The binder covered a largely helical surface of a carrier domain-containing protein from Corallococcus llansteffanensis, where a hydrophobic patch lay between acidic side chains.

Target sequence: MMRPELRNTVIDEVMKRVRAGMAAPPDDGAELASLGIDSMDIITILTNLEKRAGLDFDRIVGLTPPKTLEDLLTMVEGACA

Starting minibinder, 65 residues: PNEEEIKKLMEEIDEIFQQSGFEGLEQWWAFLVEEILENLDDPPRAIEVLRIIRERALRRLRRRQ

This is the structural model for those sequences.
């Protein structure tokens, strides 16, 4: 469903900000908070995705902020052309 | 950078949301408020995020005009 290149871009931004010592991408069901990713990190990730993948922030602001990686991936898929 | 800049940015964002009717951004602002307040002793990070939010809020306000 999600384009692999878009998924990889999201995972790249997430892995830059996970807690130290994590060597592999987390499961999609992982809570972002458990990865050490706070609300400010999420805003930073989305801002970078606007630049890297054409994410349309206006499509984000009406949605509930993401709690899991799956939530973030779904949100980004819906906000990118 | 300092706590004064953070407080000024938060006040500006609140004013922009009030002018815009708070549509679409209030959930995200509520999502961020605790984090911003907890980072008052890390001003560069808080300021960076607050500037992003202000820019988005201003963009939304301009569209309503």
């Amino acid at each position: 469903m999600m384009r692999p290149e878009l998924r990889n871009t999201v995972i790249d931004e997430v892995m830059k900000r996970v807690r130290a010592g994590m060597a592999a991408p987390p499961d999609d069901g992982a809570e972002l908070a458990s990865l050490g990713i706070d609300s400010m990190d999420i805003i930073t990730i989305l801002t970078n995705l606007e630049k890297r993948a054409g994410l349309d922030f206006d499509r984000i602001v009406g949605l509930t902020p993401p709690k899991t990686l799956e939530d973030l991936l779904t949100m980004v898929e819906g906000a990118c052309a | 950078p300092n706590e004064e800049e953070i407080k000024k940015l938060m006040e500006e964002i609140d004013e922009i949301f009030q002018q815009s009717g708070f549509e679409g951004l209030e959930q995200w602002w509520a999502f961020l408020v605790e984090e911003i307040l907890e980072n008052l002793d890390d001003p560069p990070r808080a300021i960076e995020v607050l500037r992003i939010i202000r820019e988005r809020a201003l963009r939304r306000l301009r569209r309503r005009q």

All structures and outcomes here were computed predictions, with nothing measured at the bench.

Initially, binder helix 2 set Trp28 among the target's Ile42, Ile43, Leu46, Ile60, Pro65, Pro66 and Met75, while helix 3 offered arginines to target Asp38, Asp41, Glu50 and Asp58. Each candidate added mutations to the parent, the best binder so far.

## Candidate 1

Phe31Trp changed a helix 2 residue resting on target Pro65, and Ile53Val a helix 3 residue against target Ile43. The modelled interface improved, making this the parent. Trp31 reached target Ser39 and Ile42 as well as Pro65, while packing around Ile43 thinned. The broader ring probably helped, though neither mutation was tested alone.

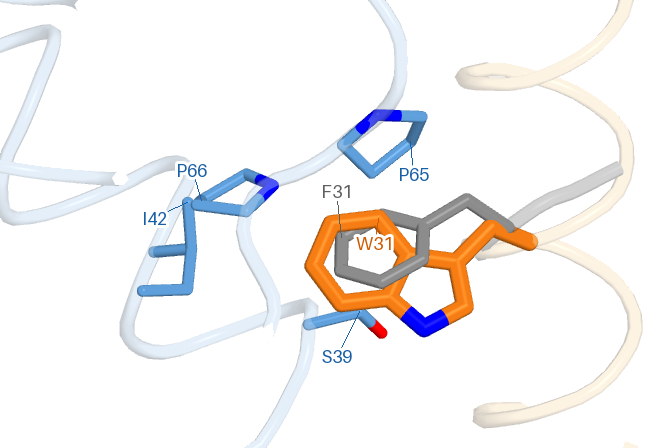
Phe31Trp with target Ser39, Ile42, Pro65 and Pro66; the old side chain is gray, the new orange and the target's residues blue. Dashes in these pictures mark polar contacts in a single prediction; the text counts only contacts that most of the models share.

## Candidate 2

Glu23Tyr altered a loop residue grazing target Val61, and Arg63Lys a helix 3 residue salt-bridged to target Asp58. The modelled interface deteriorated, and the parent stayed. Both replacements preserved those contacts, leaving the decline unexplained.

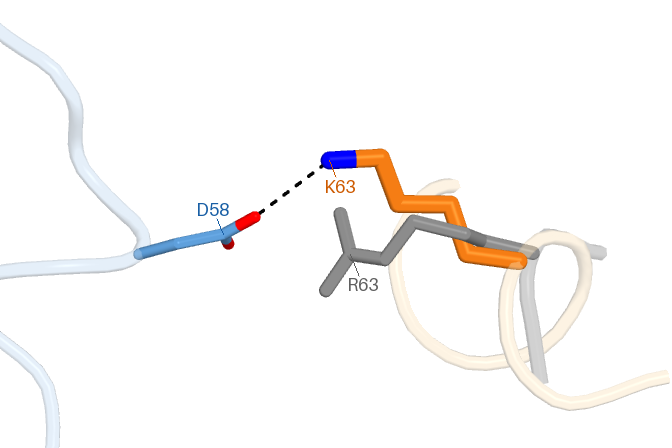
Arg63Lys beside target Asp58.

## Candidate 3

Leu32Phe replaced a helix 2 leucine lying against target Ser39 and Met40, while Ile52Met replaced a helix 3 residue brushing target Thr47. The modelled interface deteriorated sharply, and the binder could not be placed reliably. A rigid ring may have crowded the target, but the methionine could also have contributed.

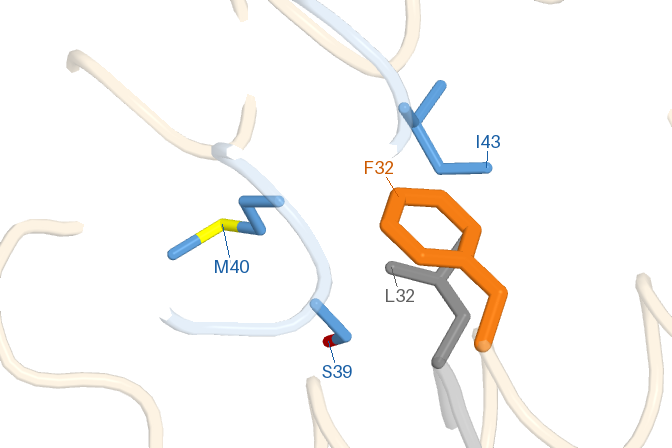
Leu32Phe with target Ser39, Met40 and Ile43.

## Candidate 4

Leu25Phe changed helix 2's contact with target Val61. In helix 3, Arg56Phe replaced an arginine that paired with target Glu50 and leaned on Phe57. The modelled interface held about level, so neither was kept. Both rings touched target Val61, and binder Phe56 retained Phe57. Binder Arg59 took up the bridge to Glu50, perhaps compensating for the lost charge.

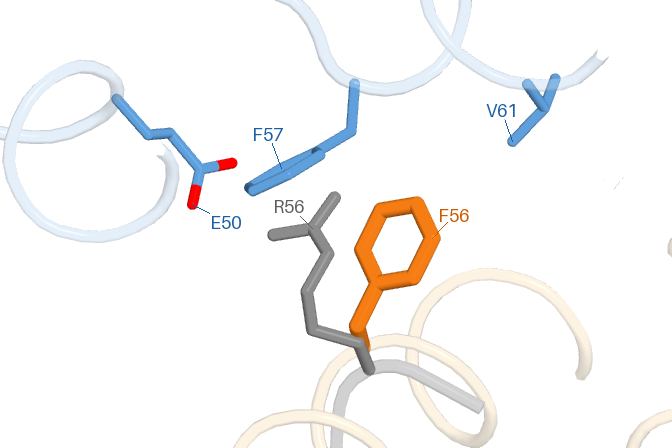
Arg56Phe with target Glu50, Phe57 and Val61.

## Candidate 5

Gln27Leu replaced a helix 2 glutamine resting on target Pro65. With the modelled interface essentially unchanged, the parent remained. Leucine only skimmed target Thr64 and Pro65, so its hydrophobic surface probably found little to bury.

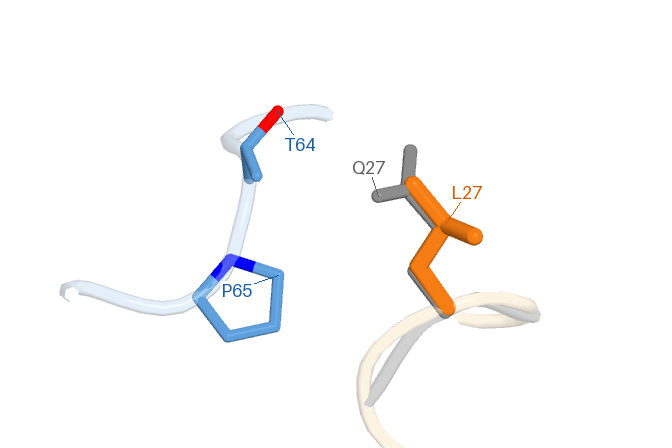
Gln27Leu near target Thr64 and Pro65.

## Candidate 6

Arg45Lys and Arg56Lys both lay in helix 3. Arg45 had bridged target Asp38 and Asp41 and touched Met40; Arg56 had engaged target Glu50 and Phe57. The modelled interface improved, and both were carried forward. The lysines kept those partners, while binder Gly24 gained a backbone hydrogen bond to target Gly62 and binder Trp28 regained target Ile60. Slightly shorter cations may have let the binder settle better.

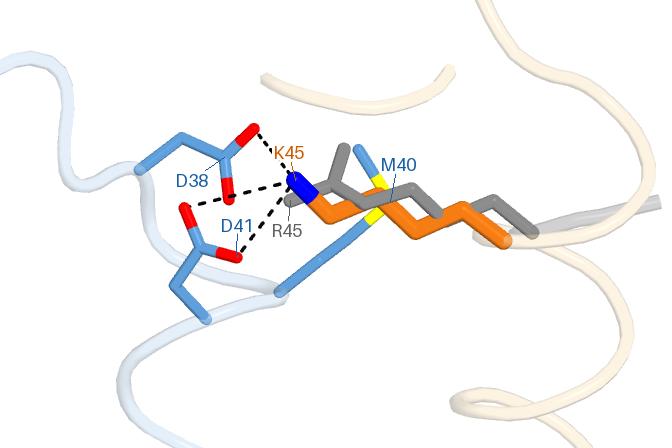
Arg45Lys with target Asp38, Met40 and Asp41.

## Candidate 7

Lys45Leu and Arg63Ile replaced cations paired with target Asp38 and Asp41, and with target Asp58, respectively. A steep deterioration of the modelled interface followed, with no dependable binding arrangement. Hydrocarbon side chains cannot form salt bridges, so helix 3 plausibly lost its hold at both ends.

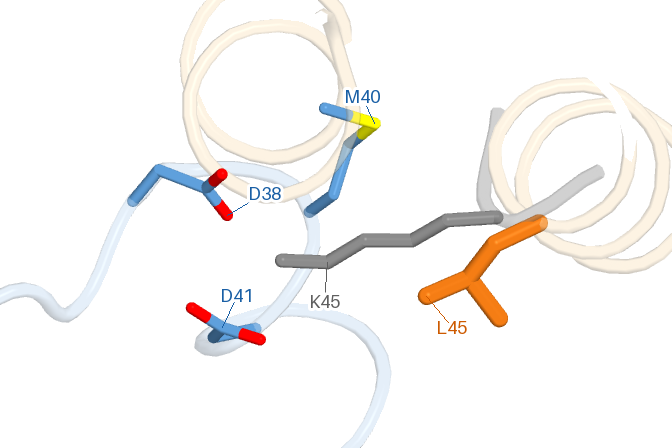
Lys45Leu, laid onto the parent's pose, with target Asp38, Met40 and Asp41.

## Candidate 8

Ser20Ile in helix 1 and Leu40Pro in a loop changed residues with no consistent target contact. The modelled interface improved, and this became the parent. Neither new residue engaged the target, but binder Arg60 gained a salt bridge to target Asp58. An indirect effect on binder shape was possible, since proline restricts the backbone.

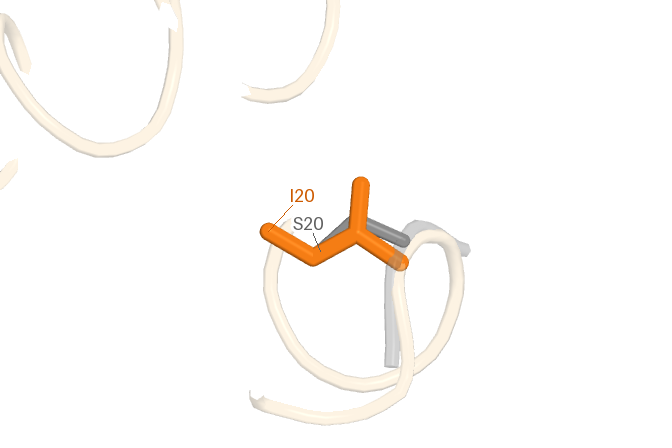
Ser20Ile, with no target residue near enough to draw.

## Candidate 9

Gln27Thr changed a residue now only brushing target Thr64 and Pro65, and Lys45His changed the partner of target Asp38 and Asp41. The modelled interface deteriorated greatly. Thr27 lay against target Pro65 and His45 against target Met40, but the aspartate bridges vanished. Histidine, shorter and mostly neutral, was the likelier cause.

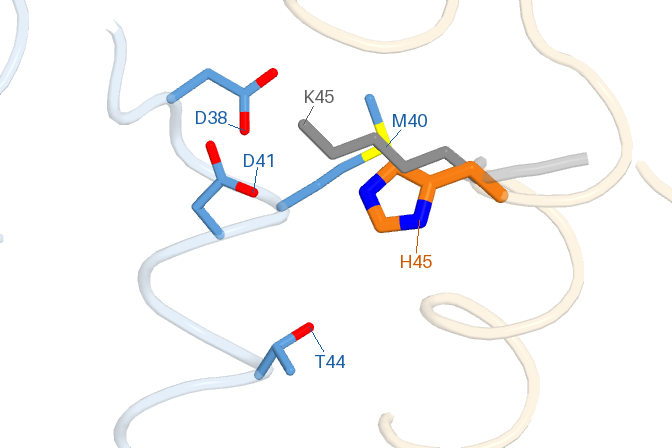
Lys45His with target Asp38, Met40, Asp41 and Thr44.

## Candidate 10

Asp14Ser altered a helix 1 residue outside the interface, while Arg60Ile replaced a helix 3 partner of target Asp58. The pair made the modelled interface deteriorate markedly. The new isoleucine merely grazed target Phe57, Asp58 and Val61. Losing the bridge probably mattered, although an effect of Asp14Ser could not be excluded.

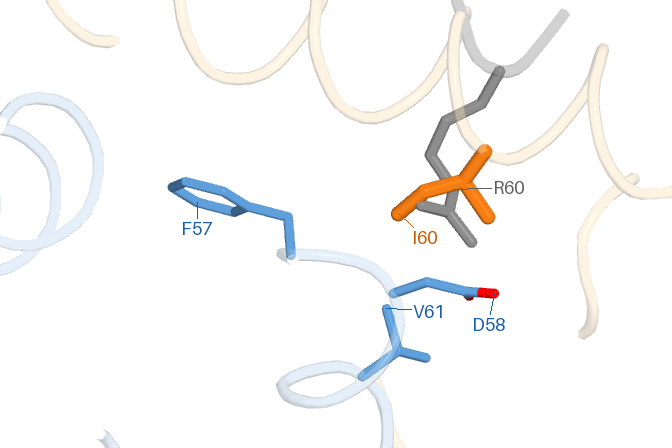
Arg60Ile near target Phe57, Asp58 and Val61.

## Candidate 11

Val49Tyr enlarged a helix 3 residue seated on target Met40 and Ile43. Lys56Thr shortened one contacting target Thr47, Glu50 and Phe57. The modelled interface deteriorated severely, leaving the binder's position uncertain. Tyrosine may have been too bulky, threonine too short, or both.

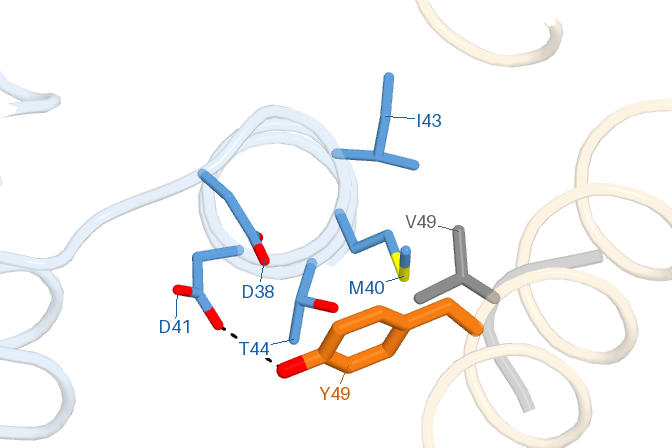
Val49Tyr with target Asp38, Met40, Asp41, Ile43 and Thr44.

## Candidate 12

Leu32Ile reshaped the residue against target Ser39 and Met40, and Lys56Arg restored arginine opposite target Thr47, Glu50 and Phe57. Deterioration of the modelled interface was large. Ile32 switched to target Ile43; Arg56 kept target Glu50 and Phe57, but binder Arg60 lost target Asp58. Branching nearer the backbone, or the longer cation, may have shifted the fit.

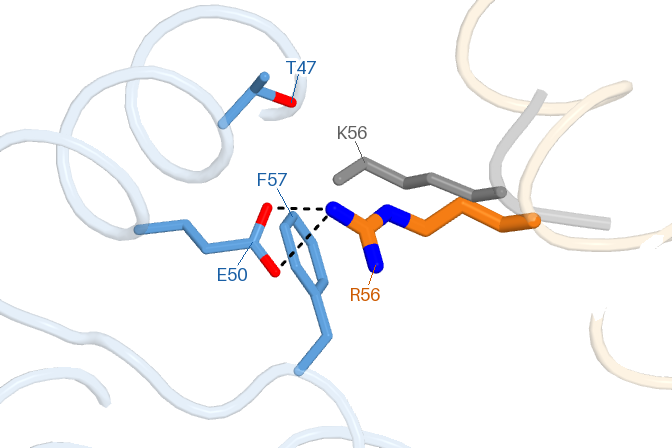
Lys56Arg with target Thr47, Glu50 and Phe57.

## Candidate 13

Glu35Gln neutralized a helix 2 acid touching target Ser39 and the like-charged Asp38, while Arg60Gln neutralized a partner of target Asp58. The modelled interface deteriorated. Gln35 kept its packing, and Gln60 made a hydrogen bond in place of the salt bridge. Any relief from repulsion apparently failed to offset that exchange.

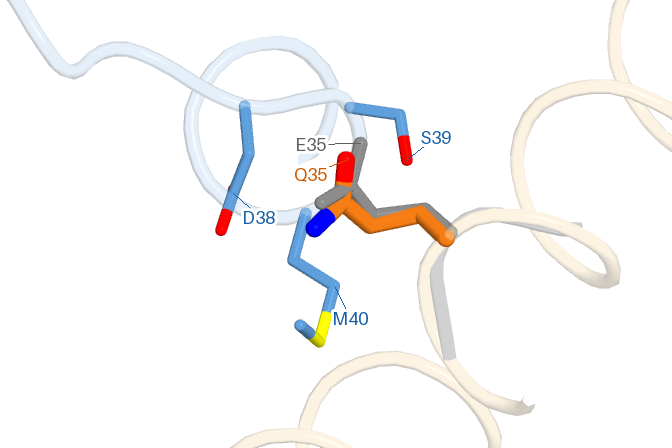
Glu35Gln with target Asp38, Ser39 and Met40.

## Candidate 14

Lys56Thr, now alone, replaced the lysine spanning target Thr47, Glu50 and Phe57. It sufficed to make the modelled interface deteriorate sharply. Threonine retained only Phe57, and binder Gly24 lost its bond to target Gly62. Because uncharged phenylalanine had been tolerated here in candidate 4, lost reach probably mattered alongside lost charge.

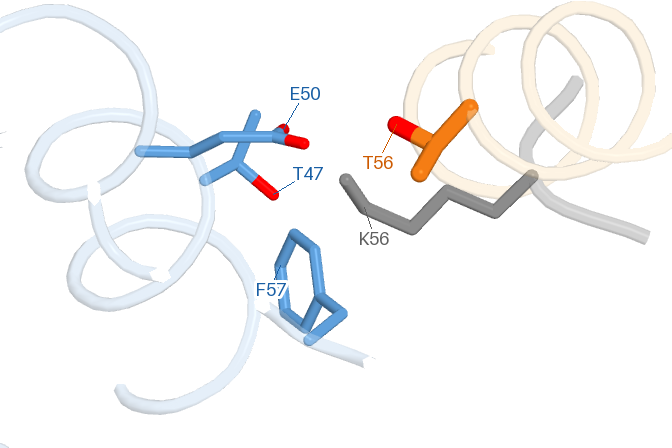
Lys56Thr with target Thr47, Glu50 and Phe57.

## Candidate 15

Arg60Gln by itself replaced an arginine bridged to target Asp58. The modelled interface deteriorated, much as in candidate 13. Glutamine hydrogen-bonded to the same aspartate and other contacts held, suggesting that a neutral donor was a poorer partner than a cation.

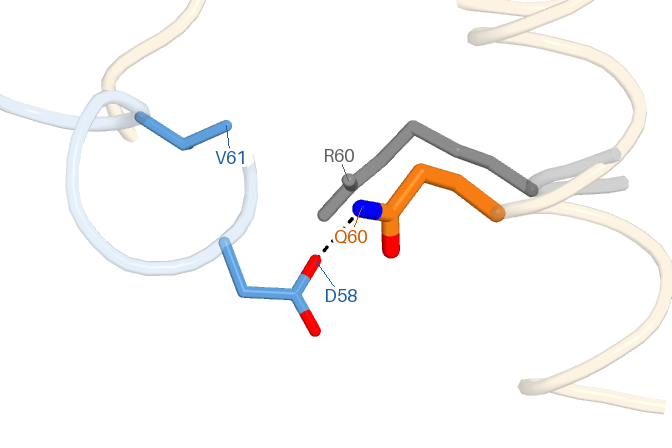
Arg60Gln near target Asp58 and Val61.

## Candidate 16

Ala46Arg lengthened a helix 3 residue that had lightly touched target Met40. The modelled interface deteriorated substantially. Arginine lay against that methionine, but binder Ile36 lost contact with it, and binder Gly24 let go of target Gly62. The added bulk seemingly displaced existing contacts.

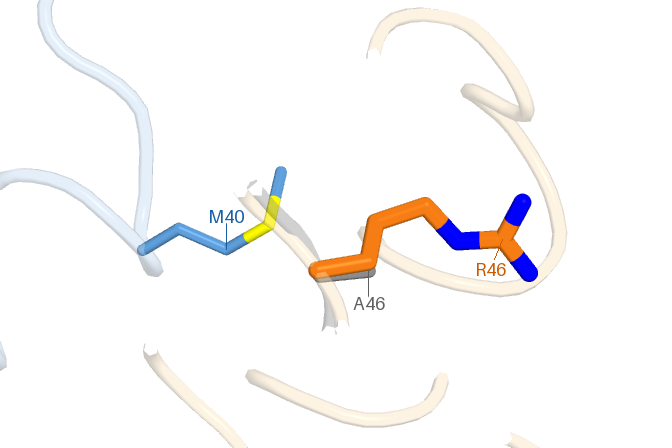
Ala46Arg beside target Met40.

## Candidate 17

Trp28Tyr replaced the ring that filled the hydrophobic patch and hydrogen-bonded to target Leu63's backbone. Glu35Asn changed the neighbour of target Asp38 and Ser39. The modelled interface deteriorated heavily, leaving candidate 8 as parent. Tyr28 touched only target Thr64 and Pro65, whereas Asn35 kept its packing and hydrogen-bonded to target Ser39. Vacating the patch was the likelier cause.

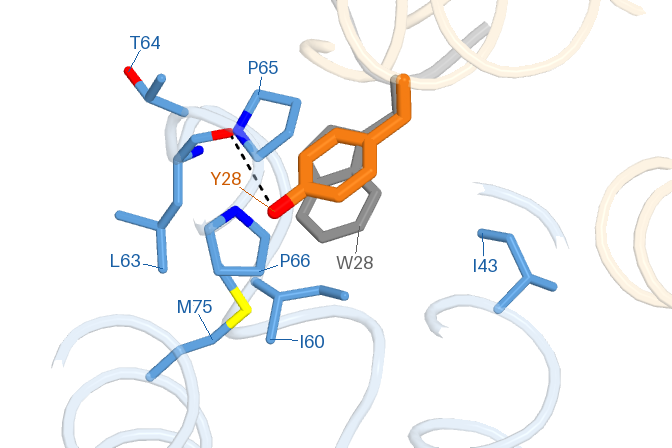
Trp28Tyr with target Ile43, Ile60, Leu63, Thr64, Pro65, Pro66 and Met75.

## Candidate 18

Glu35Asp shortened the acid lying against target Asp38 and Ser39. The modelled interface improved, and the mutation was kept. Asp35 remained near the like charge but hydrogen-bonded to both the side chain and backbone of target Ser39. Target Ile43 exchanged binder Trp28 for Leu32 and Val53. The shorter chain probably positioned its carboxylate better.

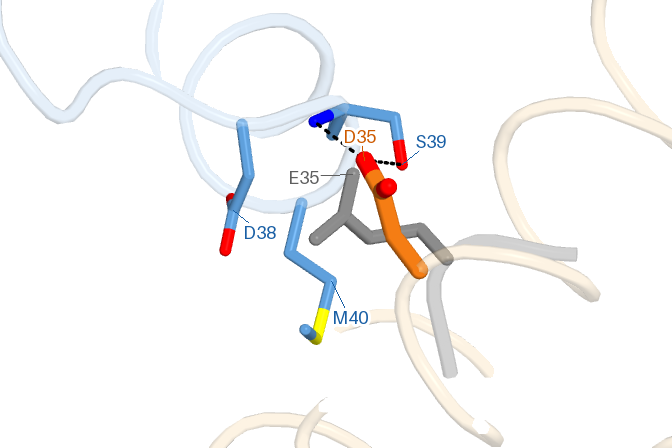
Glu35Asp with target Asp38, Ser39 and Met40.

## The resulting design

Candidate 18 was the best overall, carrying Ser20Ile, Phe31Trp, Glu35Asp, Leu40Pro, Arg45Lys, Ile53Val and Arg56Lys. Its interface was confidently predicted and greatly improved over the start.

Final sequence: PNEEEIKKLMEEIDEIFQQIGFEGLEQWWAWLVEDILENPDDPPKAIEVLRIVREKALRRLRRRQ

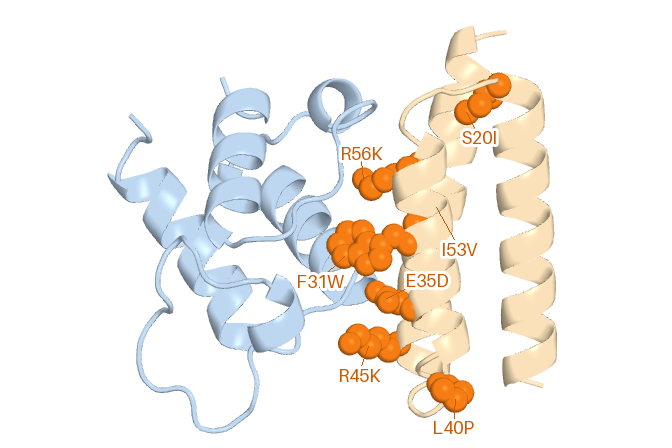
The final complex, with the target pale blue, the binder pale orange and mutated side chains as orange spheres.

The predictions favored an aromatic centre on binder helix 2, with Trp28 in the hydrophobic patch and Trp31 beside it. Around target Met40 and Ile43 they favored the binder's aliphatic Leu32, Ile36, Val49 and Val53, with a small residue at 46. At binder position 35, a short hydrogen-bond acceptor suited target Ser39 despite the nearby negative charge.

Along helix 3, they favored cations facing the target's acids: Lys45 for Asp38 and Asp41, Lys56 for Glu50, and Arg60 and Arg63 for Asp58. Single mutations argued against arginine at binder position 46, threonine at 56 and glutamine at 60. Paired mutations suggested, less certainly, avoiding a smaller ring at 28, a reshaped side chain at 32, lost charge at 45 and extra bulk at 49.